The target is the ribonuclease P protein component from Ferroacidibacillus organovorans, and the starting design is a 67-residue minibinder. Every structure and binding outcome here is a prediction, with no measured affinity behind it.

Target sequence: MMMSVLTRMTLRGHRMRSNREFRFVFTRGRSQANKYYVLYVTPKQKSEPSKIGLSVSKKVGNAVIRNRVKRILREILRQRIPRFSEGYDIVIIARKDASAISFRESEAAIDALLKRIKLI

Starting design: ETYRHKAFFLEAKSKEEAEELVREVARAQGFTDLDEIVAEMEKNDNGQYEVELKRGTNIVRIFVALQ

Predicted structure:
Amino acid sequence: MMMSVLTRMTLRGHRMRSNREFRFVFTRGRSQANKYYVLYVTPKQKSEPSKIGLSVSKKVGNAVIRNRVKRILREILRQRIPRFSEGYDIVIIARKDASAISFRESEAAIDALLKRIKLI
Amino acid sequence: ETYRHKAFFLEAKSKEEAEELVREVARAQGFTDLDEIVAEMEKNDNGQYEVELKRGTNIVRIFVALQ
């Protein structure tokens, strides 16, 4: 099965980096939170590629720890984005406690938020 | 547990102005430990200042981008 243009662009590192993009999602987006993560989402048209923004403050840990958290979140979202019915701009905020949990625990925590916000 | 999250995204010209904005938002949100809150403000990996305020499961997060 051919990968969609949307999924390919996300996998190629089209990442949210500008303050304007973050401000838009935080101002207009819907959110869900638990102990580990906060999820913000704004819908886009299906033909537009999803963008993923990550916010990981230094309270989460040193650079090695923060990079691990980012890698985990990117892989979780990479696996799920092709199954979304629309394009989305998504910001995930890692809370302090996110540094202490495994990939599988992070998956469960993110899936709970995605279900609550009705993306899955 | 159900968490409520509210984010403020502001702009400032300096760290000092960012600290003032964090105090103003924190006070408006009903927090009183303003010096401790400002002391917790740090840059994130996107270059924005960021601080989390919480009261139980109500979370307020403030982002301040430098111009």

The binder meets the target mainly with its four-stranded sheet. The first strand carries His5, Ala7 and Phe9 past the target's Tyr40, Phe26 and Phe22, while the fourth sets Phe63 against the target's Phe26, Ser55 and Ile93. The second strand and the following loop, including Asn44, Asp45 and Asn46, run beside the target's Leu54 to Lys59. Acidic binder side chains pair with the target's Arg23, Lys59, Arg66, Lys70 and Arg95. Each candidate is compared with the working design, the best one so far, which is initially this starting design.

## Candidate 1: E52D

The E52D variant's predicted affinity for the target drops sharply. Glu52, on the binder's third strand, forms a salt bridge with the target's Arg95. Aspartate keeps the charge but is a methylene shorter and makes no lasting contact, so reach appears to matter. Farther off, the binder's Glu42 loses its salt bridge to Lys59 and its Asn44 loses the hydrogen bond to Ser55.

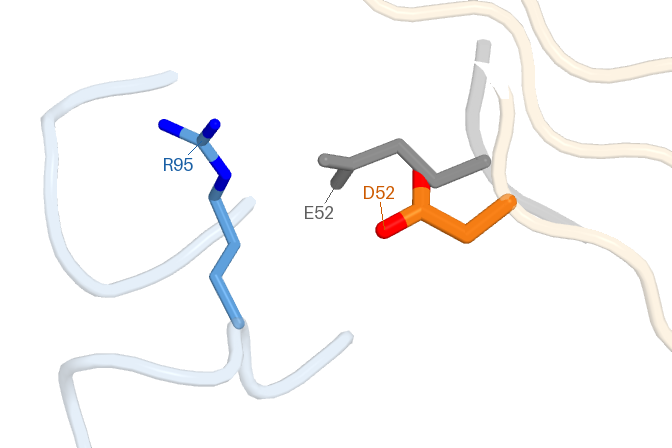
E52D beside the target's Arg95, with the old side chain in gray, the new one in orange and target residues in blue. Throughout, dashed lines are the polar contacts of just the one model drawn; the text counts only contacts that most of the models share.

## Candidate 2: F63W

With F63W, modelled binding suffers badly. Phe63, on the fourth strand, rests against the target's Phe26, Ser55 and Ile93. Tryptophan still touches Phe26 and Ile93 but leaves Ser55, and the binder's Asn44 also loses its hydrogen bond to that serine. The larger ring probably fits this space poorly and unsettles its neighbours.

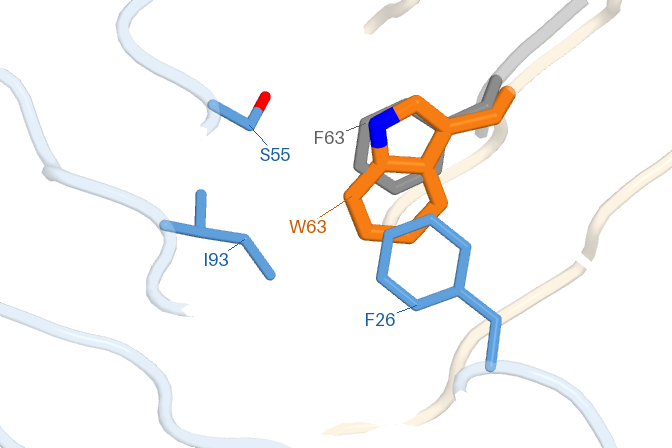
F63W with the target's Phe26, Ser55 and Ile93.

## Candidate 3: N46L

Under N46L, the interface is expected to become much weaker. The binder's loop residue Asn46 lies against the target's Phe22 and hydrogen-bonds to the backbone of Leu54. Leucine, similar in size, keeps the Phe22 contact but has no amide to make that bond. The binder's Ala7 also loses its contacts with Phe26 and Tyr40, suggesting that the polar anchor helps seat the wider sheet.

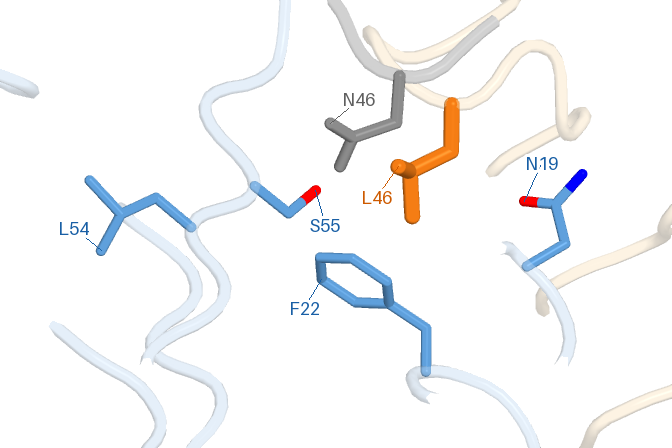
N46L among the target's Asn19, Phe22, Leu54 and Ser55.

## Candidate 4: F9G

Checked in silico, F9G looks like a major downgrade. Phe9, on the first strand, spreads across the target's Asn19, Phe22, Arg23 and Phe26 on a helical face. Glycine only grazes Arg23. Removing the ring likely leaves a hydrophobic patch uncovered, and glycine's flexibility may also loosen the strand.

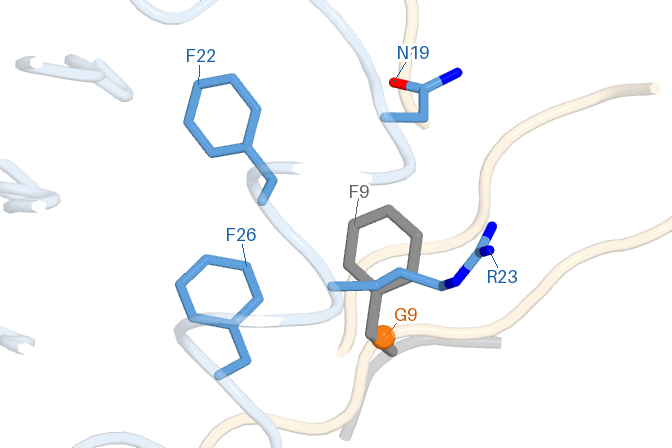
F9G facing the target's Asn19, Phe22, Arg23 and Phe26.

## Candidate 5: F9H

Predicted affinity falls steeply for the F9H variant. Histidine offers a ring at the same binder position, yet it holds only the target's Arg23, giving up Asn19, Phe22 and Phe26. Read alongside glycine, this suggests that the patch needs the size and nonpolar surface of phenylalanine, which a smaller, polar ring cannot supply.

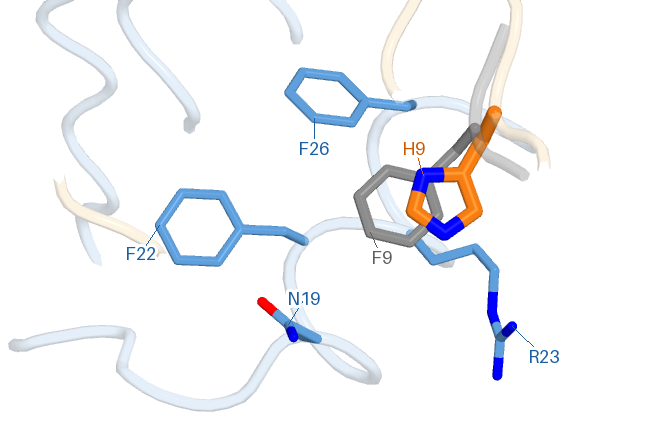
F9H with the target's Asn19, Phe22, Arg23 and Phe26.

## Candidate 6: N44Q

In the case of N44Q, computed binding is far poorer. Asn44, on the binder's second strand, hydrogen-bonds to the target's Ser55. Glutamine carries the same amide farther out, and the variant has no reliable placement on the target, so its contacts cannot be read. The site may demand an amide at just the right distance.

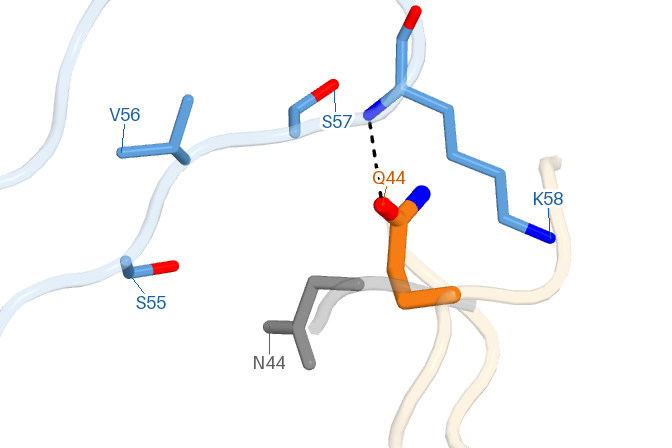
N44Q near the target's Ser55, Val56, Ser57 and Lys58.

## Candidate 7: K43L

K43L is predicted to strengthen the interface. Lys43, on the second strand, only brushes the target's Lys58, whereas Leu43 forms a backbone-to-backbone hydrogen bond with it. The binder's Asp45 gains a similar bond to Val56 and its Asn44 settles against Ser57, although Glu42 gives up its salt bridge to Lys59. Since leucine's new bond uses the main chain, the side chain probably helps indirectly, perhaps by removing a positive charge near Lys58 and letting the chains draw together. K43L enters the working design.

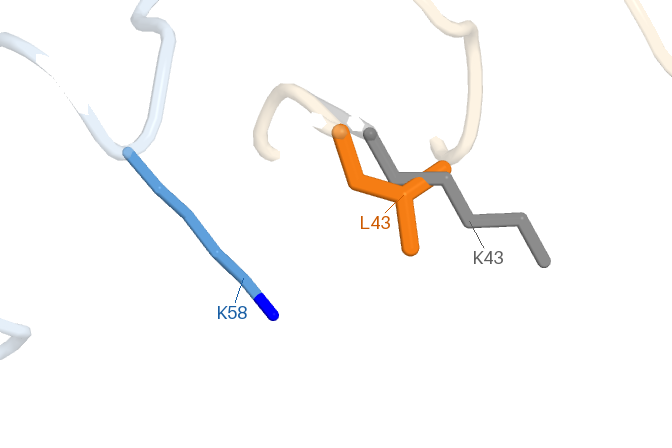
K43L next to the target's Lys58.

## Candidate 8: E50Q

In silico, E50Q comes out as a downgrade. Glu50, on the third strand, hydrogen-bonds to the target's Ser55. Glutamine keeps that bond and adds contact with Ser57, but the binder's Leu43 loses its backbone bond to Lys58. The local contacts do not explain the decline; losing a negative charge opposite so basic a surface may contribute.

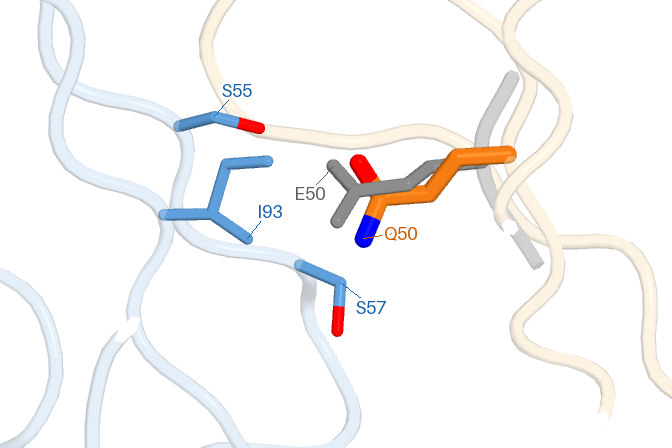
E50Q with the target's Ser55, Ser57 and Ile93.

## Candidate 9: D45E

The D45E variant's computed affinity decreases greatly. In the binder's loop, Asp45 forms salt bridges with the target's Arg66 and Lys70 while its backbone bonds to Val56. Glutamate retains only Lys70, and the bond from the binder's Leu43 to Lys58 also disappears. The longer side chain seems to put the carboxylate in the wrong place to engage both basic residues.

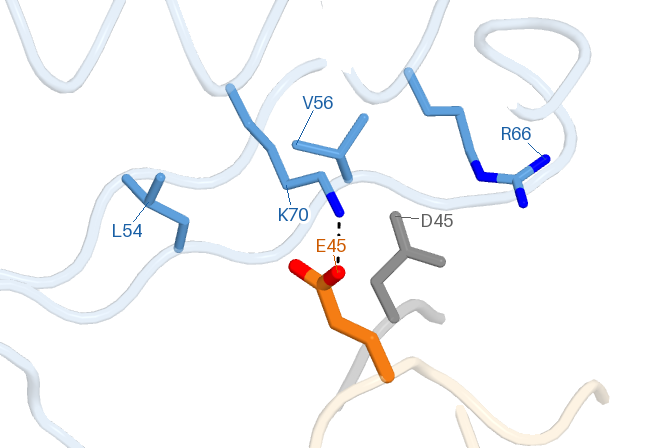
D45E among the target's Leu54, Val56, Arg66 and Lys70.

## Candidate 10: N44S

As for N44S, predicted binding suffers heavily. In the working design, the binder's Asn44 both hydrogen-bonds to the target's Ser55 and lies against Ser57. With serine, no dependable bound arrangement emerges. A shorter polar side chain does no better than the longer glutamine, which points to asparagine's particular geometry.

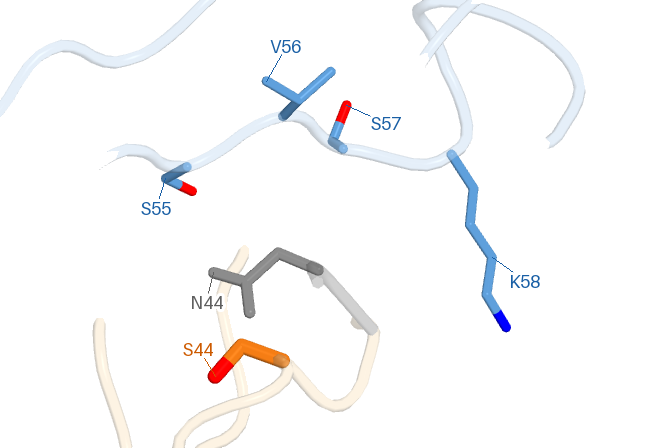
N44S near the target's Ser55, Val56, Ser57 and Lys58.

## Candidate 11: E11P

Under E11P, the modelled interface becomes neither appreciably stronger nor weaker. Glu11, on the first strand, forms a salt bridge with the target's Arg23, and proline has no persistent contact. That ion pair apparently contributes little, perhaps because water competes for it. With no clear gain, the working design keeps Glu11.

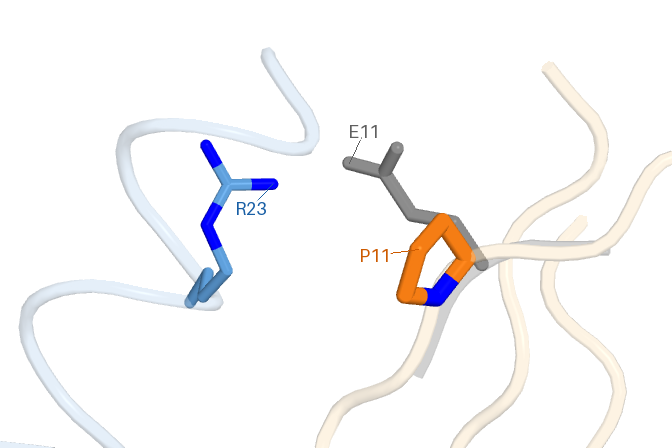
E11P opposite the target's Arg23.

## Candidate 12: E52L

Tested computationally, E52L looks like a severe setback. Leucine cannot replace the salt bridge from the binder's Glu52 to the target's Arg95, and the variant's position on the target becomes uncertain. Together with the aspartate result, this implies that the position needs both negative charge and enough length to deliver it.

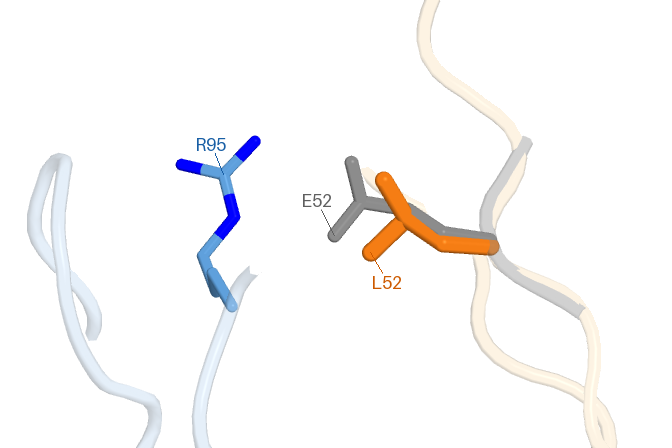
E52L, with the variant overlaid on the earlier design's pose, beside the target's Arg95.

## Candidate 13: E42A

The E42A variant's predicted affinity for the target increases. Glu42, on the second strand, still touches the target's Lys59 but has lacked its salt bridge since K43L. Alanine keeps the contact, while the binder's Glu40 no longer rests against that lysine. No new contact explains the gain; shedding an unpaired carboxylate may reduce the cost of displacing water. E42A joins K43L in the working design.

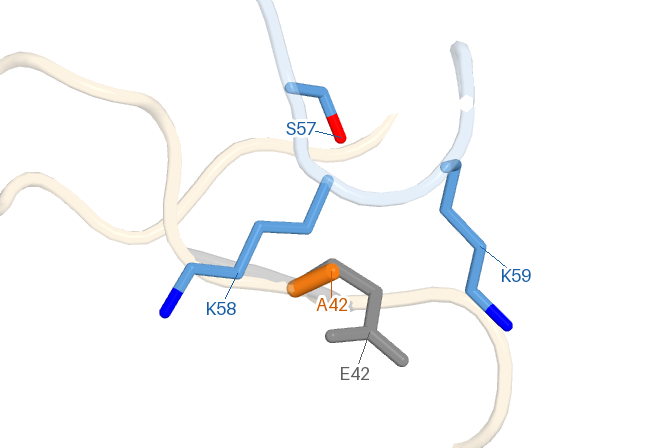
E42A with the target's Ser57, Lys58 and Lys59.

## Candidate 14: D45E

With D45E now added to K43L/E42A, modelled binding again worsens sharply. This time the binder's Glu45 keeps the backbone bond to the target's Val56 and the salt bridge to Lys70, and also touches Leu54. It still loses Arg66. That loss is common to both backgrounds, making it the likelier cause.

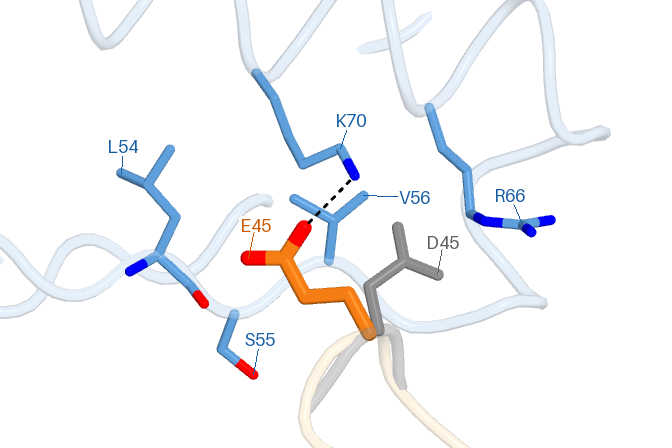
D45E with the target's Leu54, Ser55, Val56, Arg66 and Lys70.

## Candidate 15: N44L

Under N44L, the interface is expected to weaken drastically. Leucine roughly matches the size of the binder's Asn44 but cannot hydrogen-bond to the target's Ser55, and no trustworthy complex results. With longer, shorter and nonpolar replacements all faring poorly, both the amide and its reach appear necessary.

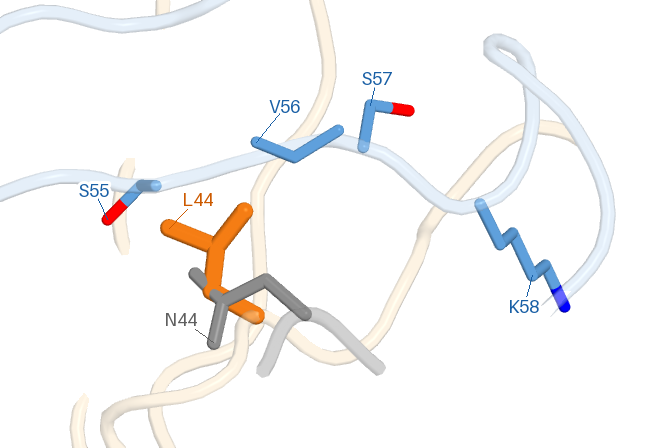
N44L near the target's Ser55, Val56, Ser57 and Lys58.

## Candidate 16: R61T

Checked in silico, R61T looks like an upgrade. Arg61, on the fourth strand, leans on the target's Ile93 but brings its positive charge close to Arg95. Threonine, which suits strands well, removes that repulsion and scarcely reaches Ile93. Elsewhere, the binder's Ala7, Glu50 and Phe63 pick up packing against Tyr40, Ser57 and Ser55 respectively, while its His5 loses a backbone bond to Ser31. Relief of the charge clash plausibly outweighs the lost contacts, and R61T is carried forward.

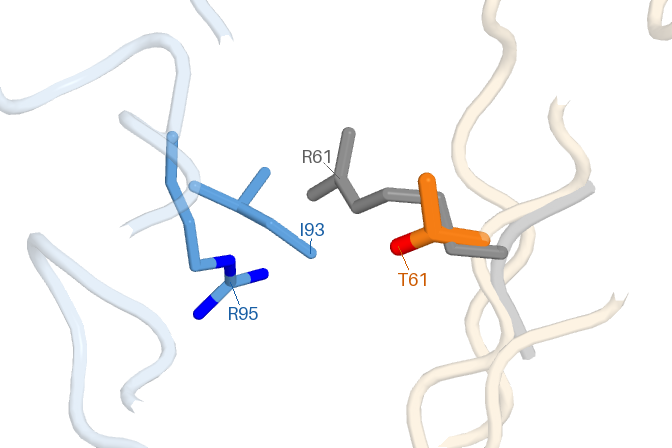
R61T with the target's Ile93 and Arg95.

## The resulting design

The best design overall is E42A/K43L/R61T. It is predicted to bind far better than the starting design, with a confidently modelled interface.

Final sequence: ETYRHKAFFLEAKSKEEAEELVREVARAQGFTDLDEIVAEMALNDNGQYEVELKRGTNIVTIFVALQ

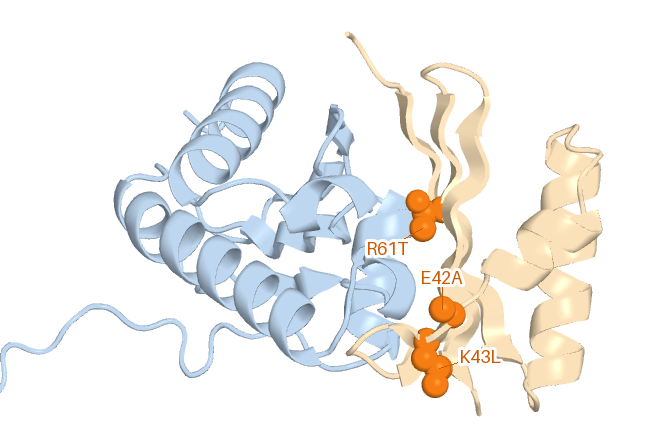
The whole final complex, with the target in pale blue, the binder in pale orange and the side chains that differ from the start as orange spheres.

## What this target wants

The predictions favor phenylalanine at binder positions 9 and 63, covering the target's Phe22, Phe26 and Ile93. Glycine or histidine at 9 and tryptophan at 63 are best avoided.

They also favor closely fitted polar side chains: Asn44 for the target's Ser55, Asn46 for the Leu54 backbone, Asp45 for Arg66 and Lys70, and Glu52 for Arg95. Even conservative changes in length are costly at 44, 45 and 52, as is leucine at 44, 46 or 52. Glutamate is preferred to glutamine at 50, whereas the salt bridge from position 11 appears dispensable.

The predicted gains all come from replacing charged residues that lack a salt-bridge partner. Leucine at 43 and alanine at 42 suit the stretch whose backbone pairs with the target's Val56 and Lys58, and threonine at 61 suits the space near Arg95. On this basic surface, the models favor keeping well-placed acids and avoiding positive charges beside the target's Lys58 and Arg95.